Side-chain changes in a nanobody modelled against a haloacid dehalogenase-like hydrolase

The surface covered by the binder consists of a largely hydrophobic helical stretch and the exposed edge of a neighboring β-sheet. It belongs to a haloacid dehalogenase-like hydrolase from Bacteroidales, possibly to a single domain of that protein. The binder is a 124-residue nanobody. Every structure and every judgment of binding here comes from prediction, and none from measurement.

Target sequence: MHGGATLALAETVAGLGSMILCNPDEFVVGMQVSGNHISSAHEGDTVRAVGTIIHKGRSSHIWNVDVFTSTDKLVSSVRVVNSILKKR

Starting nanobody: QVQLQQSGGGLVQAGGSLRLSCAASGRTTKSVLQGWFRQAPGKEREFVGGINWRRGKITYADSVRGRFTISRDDAKATVYLQMNSLKPEDTAVYYCATLGLGDEDDKLKVELIWGQGTQVTVSS

Modelled complex:
């Protein structure tokens, strides 16, 4: 899993995290993803993505998602911004 | 740390059935979402189906809806994927995954953890 794939993984983790936090009458829309690639040499699939909420607002969530290799090397640190919208 | 141990899988003829198991062990982190993904040769890993423990909802990808069923045994901390009416295009490595909520420090964290994968091969 490489550059673009780690951003997609981070979006998935943050999206699922926000869905867990939302009320049943709310849904999640991804707004922005920004990440820093930290390790360049990588041999296998990443086995862990860990999301930490940085800001839990009424209408937005900001997550930091760190992606690690199977040997716990940090591959990527990604900031994800989600909007929280009401269902009609 | 939660660890996921998969079992089941193997070779089966088209139209056949298999049941995959995914047993959780290790640290008792509360799992909120559990699901199954698969990866065919040369393709990206794709979602197959999952269960949201918090809402009690099970969701399936369109390609498997009606043929695959997710179930659980809480006493064994195990989630199952029952695969019926298998087709050659179902051939893939199947991964279970869990998204857990941590934790004790009142910092809200989520962690996606994968099982080791199990091969399913469907021959025509």
């Amino acid at each position: 899993m490489h550059g673009g794939a780690t951003l997609a993984l981070a979006e998935t983790v943050a999206g699922l995290g926000s869905m867990i936090l939302c009320n049943p009458d709310e849904f999640v829309v991804g707004m922005q993803v920004s990440g820093n690639h930290i390790s360049s040499a990588h041999e296998g699939d990443t086995v862990r993505a860990v999301g930490t909420i940085i800001h839990k607002g009424r209408s937005s969530h900001i997550w930091n998602v760190d992606v690690f290799t199977s040997t716990d090397k940090l591959v990527s640190s990604v900031r994800v911004v989600n909007s929280i919208l009401k269902k009609r | 740390q939660v660890q996921l141990q998969q079992s089941g899988g193997g070779l089966v003829q088209a139209g056949g059935s298999l049941r995959l198991s995914c047993a959780a062990s290790g640290r008792t982190t509360k799992s909120v979402l559990q699901g199954w993904f698969r990866q065919a040769p040369g393709k990206e890993r794709e979602f197959v189906g999952g269960i949201n423990w918090r809402r009690g909802k099970i969701t399936y990808a369109d390609s498997v809806r009606g043929r695959f069923t997710i179930s659980r045994d809480d006493a064994k901390a195990t989630v199952y994927l029952q695969m019926n009416s298998l087709k050659p295009e179902d051939t893939a490595v199947y991964y279970c995954a869990t998204l857990g909520l941590g934790d004790e420090d009142d910092k809200l964290k989520v962690e996606l953890i994968w099982g080791q994968g199990t091969q399913v091969t469907v021959s025509s």

Residues are numbered sequentially along each chain rather than by an antibody scheme, and all changes are to the binder. In the starting model, binder V32 and L33 in CDR1 and L99 in CDR3 rest on L16 and I20 of the target helix. Further along CDR3, L108, V110 and L112 form backbone hydrogen bonds with target I53, G51 and A49, while binder E111 forms a salt bridge with target R48. Each step modifies the running best and is compared with it.

1. R55Y, in CDR2, is neither favored nor disfavored by the calculation. The arginine hydrogen-bonds to the backbone of target C22 and lies against target P24, whereas tyrosine keeps only the proline contact. Either the hydrogen bond contributes little or an aromatic ring against proline compensates for it. The starting design remains the running best.

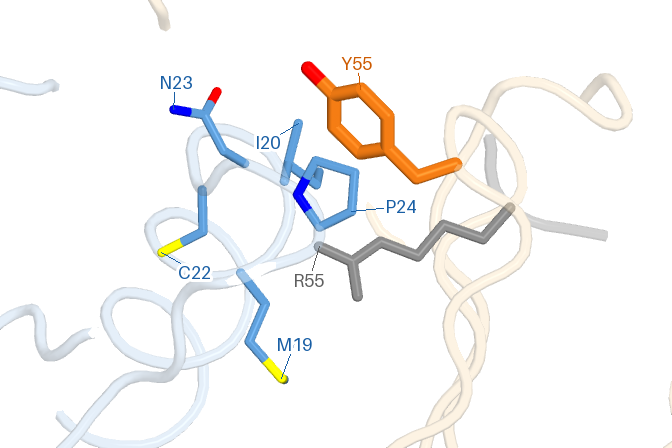
R55Y near target C22 and P24, with the old side chain in gray, the new one in orange and target residues in blue. The close-ups each come from a single predicted structure, whose polar contacts are dashed; the description keeps to bonds found in a majority of the models.

2. The calculation favors N52F, also in CDR2. Asparagine has no consistent partner, but phenylalanine reaches target M19 and I20, plausibly burying exposed hydrophobic surface on the helix. The binder's framework also engages, with E44 meeting target A5 and F47 meeting target T12 and L16. N52F is carried forward.

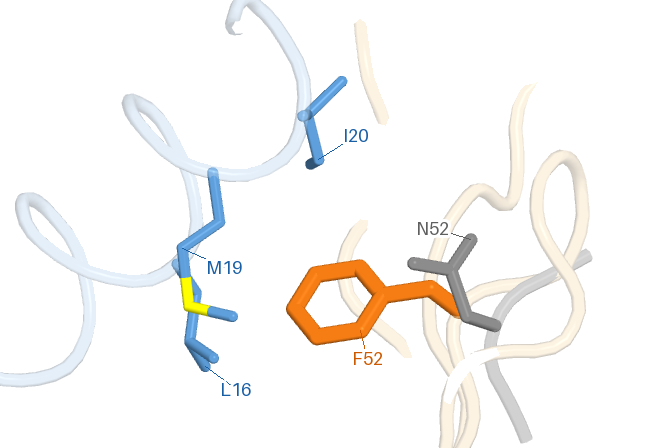
N52F beside target L16, M19 and I20.

3. V32I with R55K is disfavored, and neither is retained. Isoleucine sits on target I20 as valine does, while lysine gives up the hydrogen bond to target C22 and only grazes target P24. Because tyrosine loses that bond harmlessly in step 1, weaker packing at binder position 55 or extra bulk at 32 may matter more.

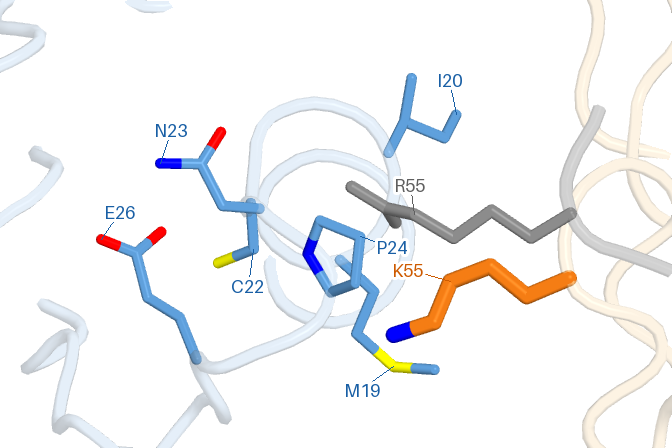
R55K near target C22, N23 and P24.

4. F52N and K107I together are disfavored by the calculation. Beforehand, the phenylalanine covers target M19 and I20 and the CDR3 lysine touches target T52; afterwards, the complex cannot be modelled with confidence. Undoing the gain of step 2 is a likely cause, although K107I may contribute. The running best stands.

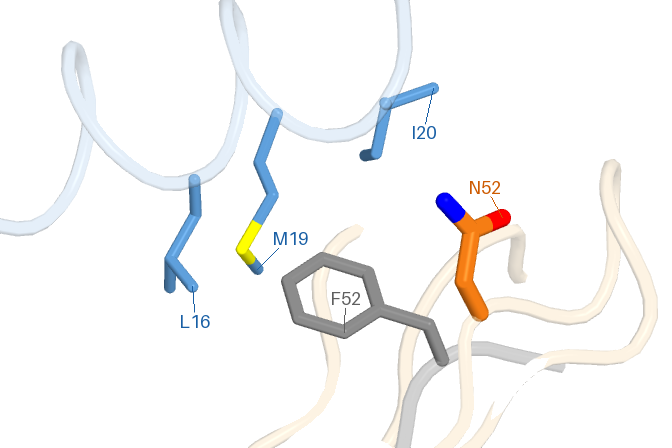
F52N beside target L16, M19 and I20.

5. Combining W53L with K107R gives a design that the calculation favors, and it becomes the running best. Neither tryptophan nor leucine at this CDR2 position holds a lasting contact, and arginine lies against target T52 just as lysine does. The contacts do not explain the gain or assign it to either change.

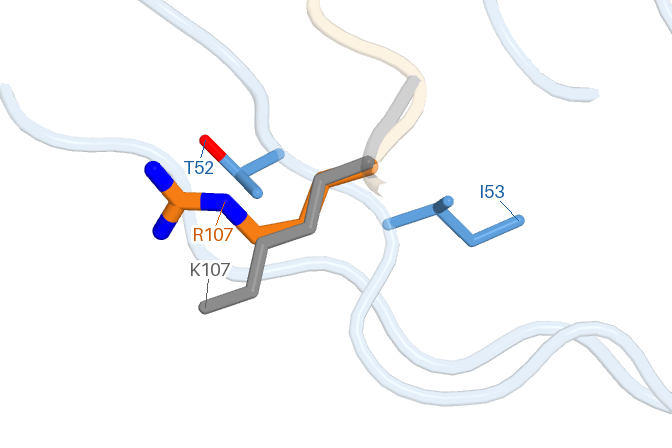
K107R next to target T52 and I53.

6. F52N, paired with K109R in CDR3, is strongly disfavored and is discarded. Asparagine leaves target M19 and I20, and the side chain at binder position 109 moves from target T52 to V50. Binder F47 also loses target T12, and binder L108 no longer packs against target I53. The result fits a need for hydrophobic bulk at binder position 52, though K109R may share responsibility.

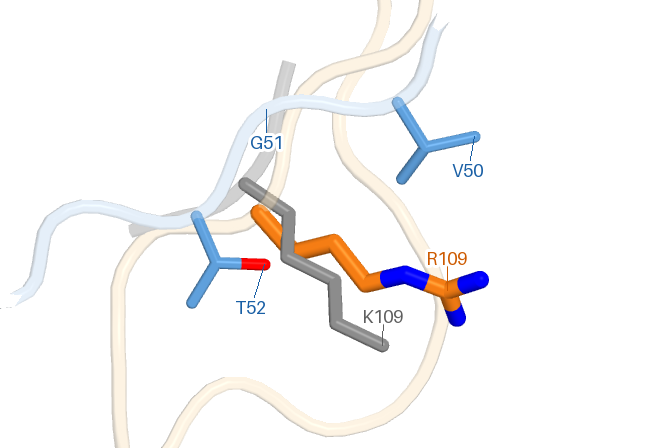
K109R alongside target V50, G51 and T52.

7. The CDR1 pair V32A and L33W is favored by the calculation, and both are carried forward. Alanine still touches target I20, and tryptophan takes over from leucine on target L16. Around them, binder F52 extends to target L16, binder K57 meets target M19 and binder K109 meets target V50, while binder F47 leaves the helix. A small residue beside a broad ring may fit this surface better, but their contributions cannot be separated.

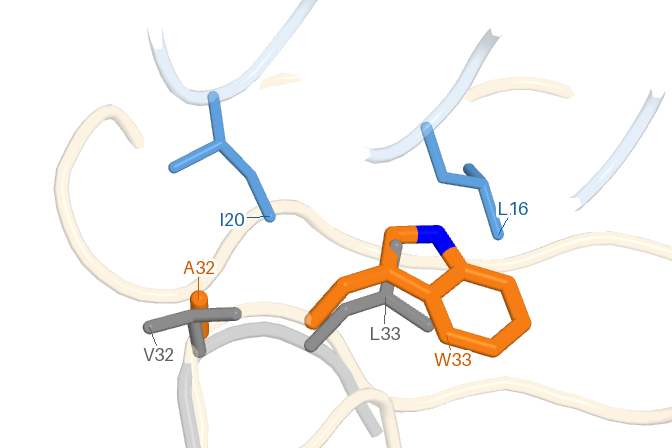
V32A and L33W facing target L16 and I20.

8. The calculation strongly disfavors K109P with L112A, so the running best is unchanged. Proline only brushes target A49 and V50, where lysine rests on the latter. Alanine loses the leucine's contact with target V13, and its backbone bonds to target V47 instead of A49. The binder shifts, parting from target A5 and P24 as well. Proline lacks an amide hydrogen and suits strands poorly, while alanine removes a hydrophobic anchor, so either could disturb the pairing along the sheet.

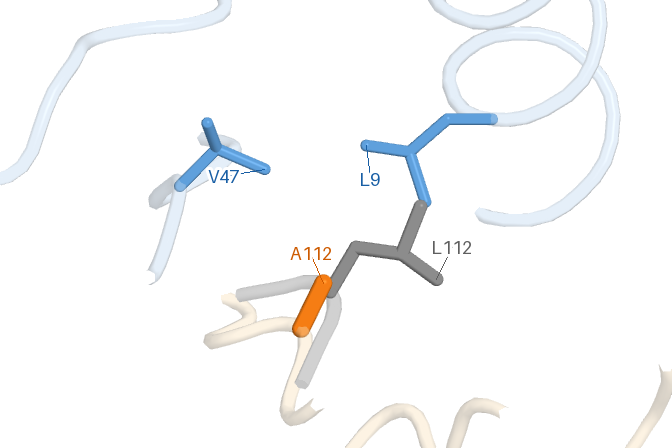
L112A near target L9 and V47, with the old binder superimposed on the new pose.

9. R107H leaves the calculation essentially indifferent and is not adopted. Arginine lies against target T52, whereas histidine finds no regular partner. That side-chain contact therefore appears dispensable.

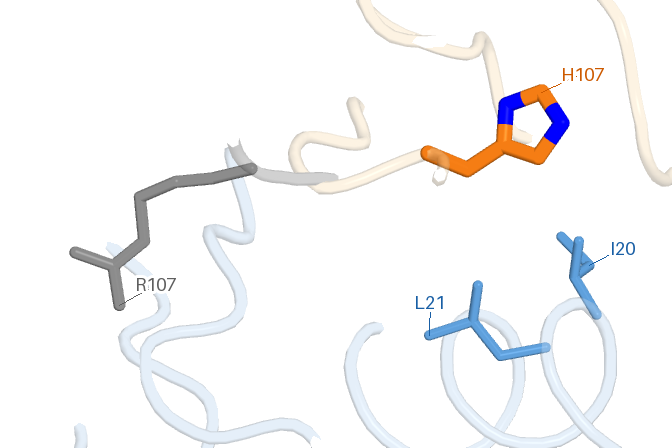
R107H near target I20 and L21, with the old binder superimposed on the new pose.

10. F52I together with L99F is heavily disfavored and is dropped. Isoleucine keeps target M19 and I20 but loses L16, while the new phenylalanine in CDR3 spreads from target L16 onto G17 and I20. Binder K57 leaves target M19, and binder L108 leaves target W63. Wider contact need not mean better fit: the ring at 99 may crowd the helix, or isoleucine may be a poor substitute for the ring at 52.

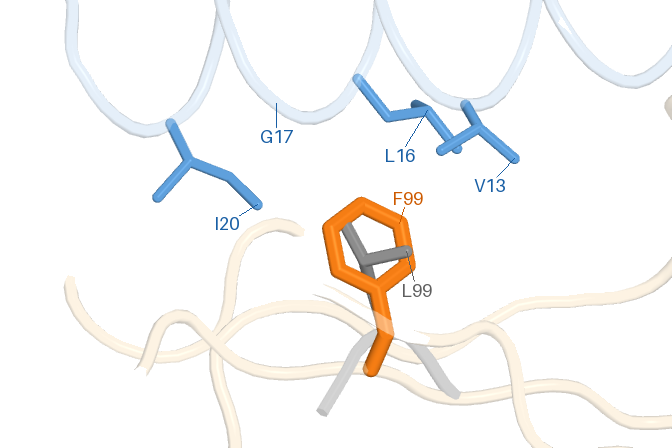
L99F against target V13, L16, G17 and I20.

11. R107G makes no appreciable difference to the calculation, and arginine stays. Glycine gives up target T52 and only skims target L21 and W63, while binder L108 moves from those residues to target I53. Tolerance of a missing side chain reinforces the inference from step 9.

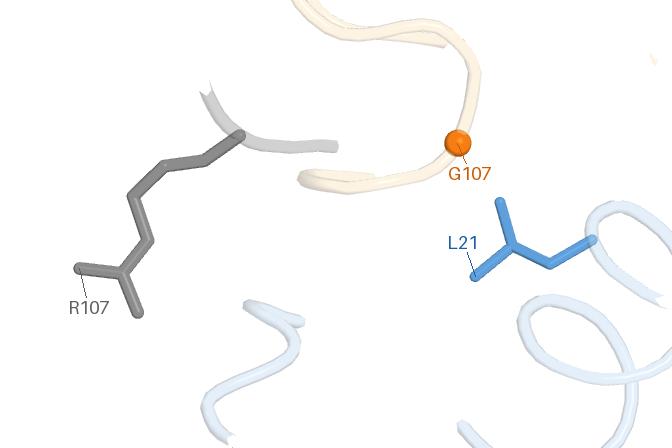
R107G near target L21, with the old binder superimposed on the new pose.

12. S31T in CDR1, G56N in CDR2, and G100P and G102R in CDR3 are jointly favored by the calculation, giving a new running best. None of the replaced residues has a persistent contact, and of the new ones only arginine reaches the target, glancing off V50. Binder K109 returns from target V50 to T52, and binder L108 releases target L21 and W63. These contacts offer little explanation. Replacing glycines may stiffen the loops, but no single change can be credited.

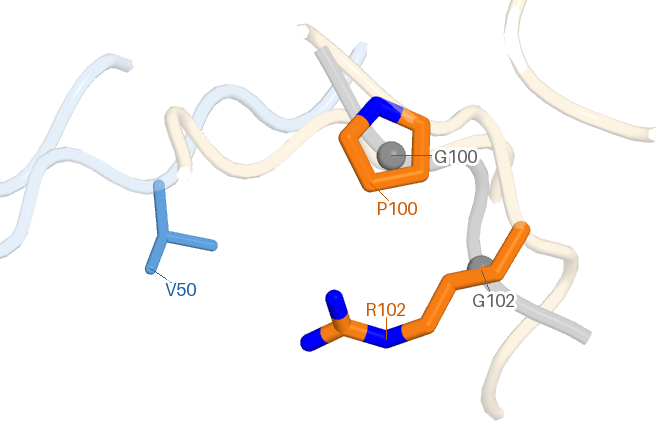
G102R and G100P in the vicinity of target V50.

13. The CDR3 changes L99G, L101A, R107Y and L108F are strongly disfavored as a set, and none is kept. Glycine nearly abandons target L16, and alanine loses a faint contact with target L21. Tyrosine stays on target T52 but lacks the arginine's hydrogen bond to the target I53 backbone. Phenylalanine preserves the strand pairing and adds contact with target L21 and W63. Stripping hydrophobic side chains from the helix interface plausibly outweighs that addition.

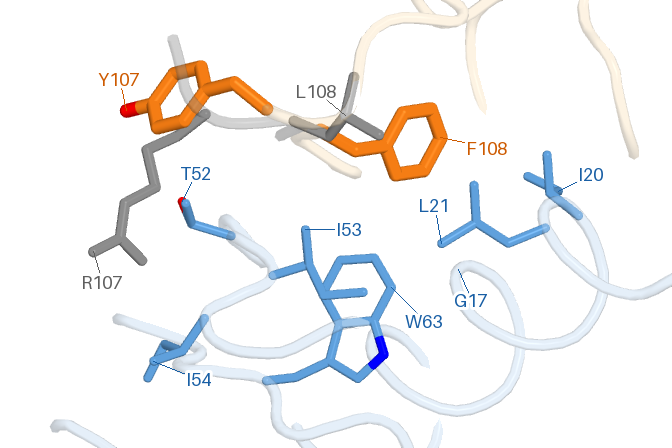
L108F and R107Y near target L21, T52, I53 and W63.

14. The calculation disfavors L99I with E111V, and the running best holds. Isoleucine keeps target L16 and adds I20. Valine still touches target V50 but cannot form the glutamate's salt bridge with target R48, and binder R107 and K109 both leave target T52. The lost charge pair is a reasonable explanation, although the different branching of isoleucine may also fit less well.

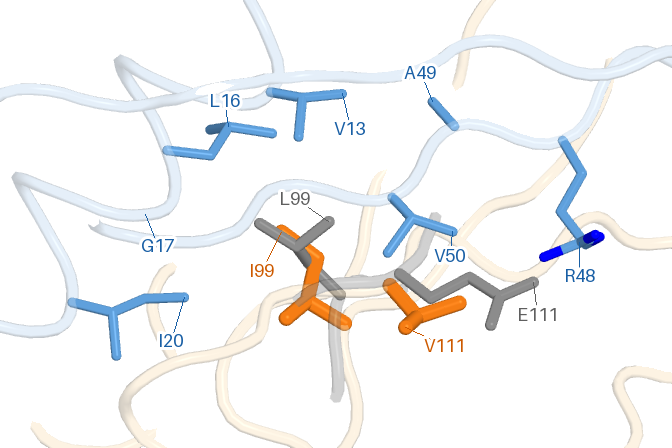
L99I and E111V with target L16, I20, R48 and V50.

15. D106G with R107Q is neutral in the calculation and is not carried forward. Binder position 106 has no settled contact as either aspartate or glycine. Glutamine remains on target T52 without the arginine's hydrogen bond to target I53, suggesting again that this part of CDR3 is permissive.

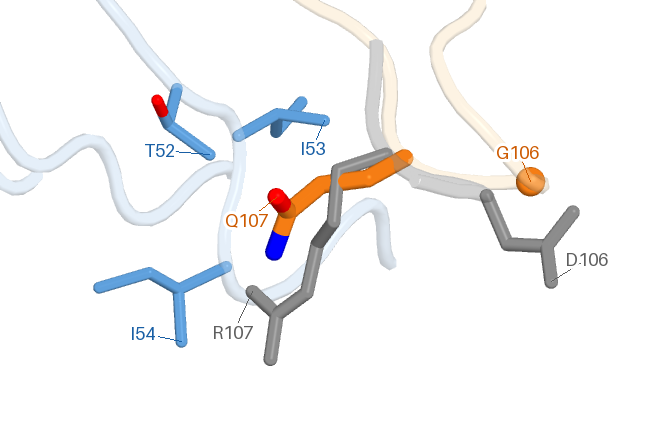
R107Q and D106G near target T52, I53 and I54.

16. K30I and A32V, both in CDR1, come out about level with the running best, which is retained. Binder position 30 stays clear of the target, valine touches target I20 as alanine does, and binder L108 regains target L21. This hints that the gain in step 7 owes more to tryptophan than to alanine, though K30I clouds the comparison.

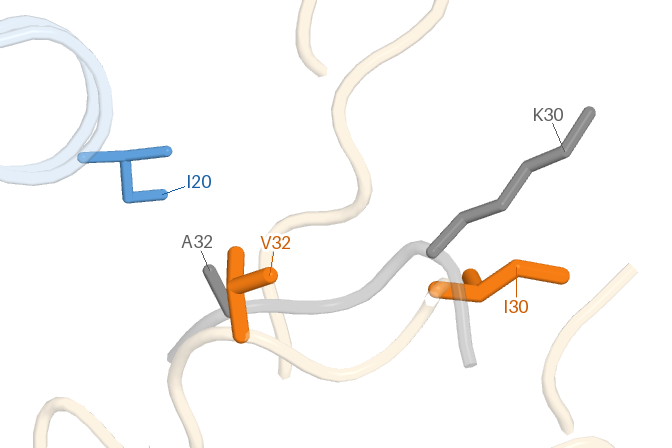
A32V and K30I near target I20.

17. L99N with L108F is sharply disfavored by the calculation and is set aside. Asparagine loses target L16 and makes only marginal contact with I20. Phenylalanine keeps the backbone bond to target I53 and packs against that residue and target L21, but binder R107 and K109 leave target T52. A polar amide probably suits the hydrophobic helix poorly. Since L108F also appears in step 13, it could contribute to both losses.

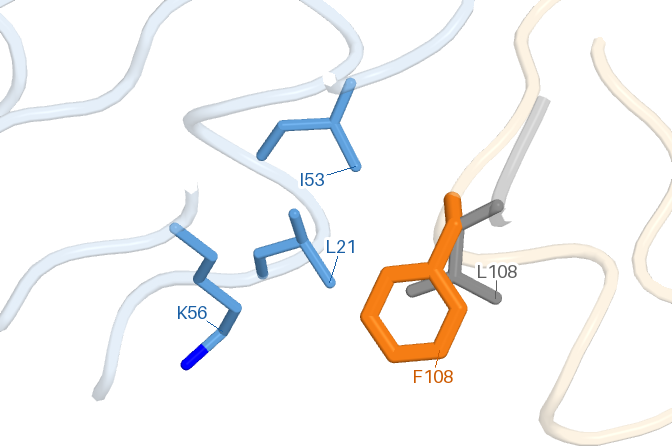
L108F beside target L21, I53 and K56.

18. For A32S with V110E, the calculation is again strongly unfavorable, and neither change is kept. Serine retains only a trace of the contact with target I20. Glutamate preserves the backbone bond to target G51 and the packing on target G51 and W63, and also reaches target V13, while binder W114 loses target T46. Burying a carboxylate in this nonpolar site is probably costly, although serine may add to the penalty.

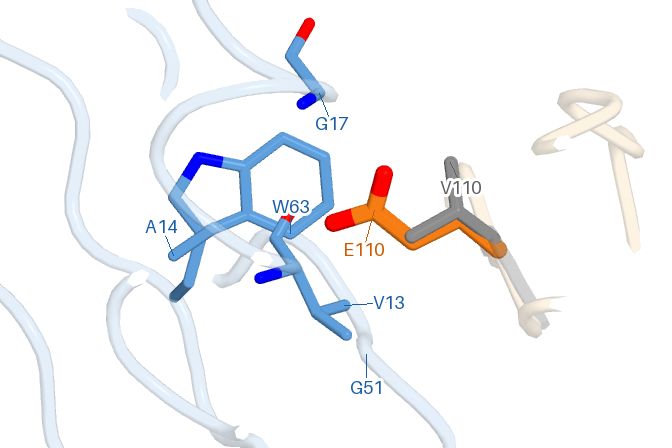
V110E among target V13, G17, G51 and W63.

The best design overall emerges from step 12 and is strongly favored over the start, with a confidently predicted interface. It carries S31T, V32A, L33W, N52F, W53L, G56N, G100P, G102R and K107R.

Final nanobody: QVQLQQSGGGLVQAGGSLRLSCAASGRTTKTAWQGWFRQAPGKEREFVGGIFLRRNKITYADSVRGRFTISRDDAKATVYLQMNSLKPEDTAVYYCATLPLRDEDDRLKVELIWGQGTQVTVSS

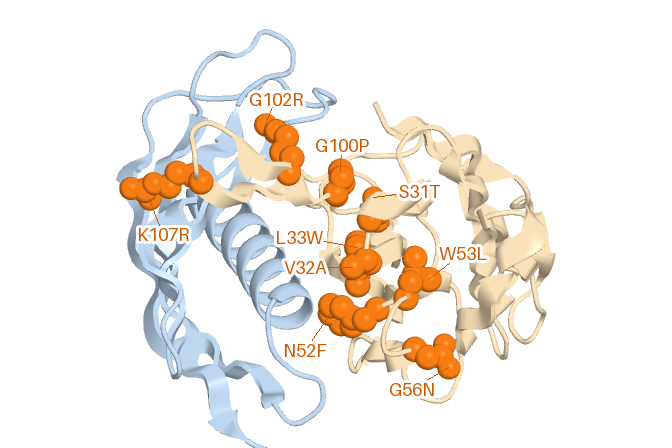
The final complex, with the target in pale blue, the binder in pale orange and side chains that differ from the start as orange spheres.

The predictions favor hydrophobic coverage of target L16, M19 and I20. Phenylalanine at binder position 52 has the most direct support, and it is joined by tryptophan at 33, alanine or valine at 32, and leucine at 99. Every replacement of that leucine, whether larger, smaller, differently branched or polar, belongs to a disfavored design, though always alongside other changes.

At the sheet edge, the predictions favor a CDR3 strand paired through its backbone with target A49, G51 and I53. The preferred designs keep binder V110 against target G51 and W63, binder L112 against target V13, and binder E111 opposite target R48. Binder position 107 accepts varied side chains, and position 55 tolerates tyrosine. The predictions argue against proline within the paired strand, charge at binder position 110, and tiny or polar replacements at binder positions 52, 99 and 112, with the caution that these lessons rest largely on combined changes.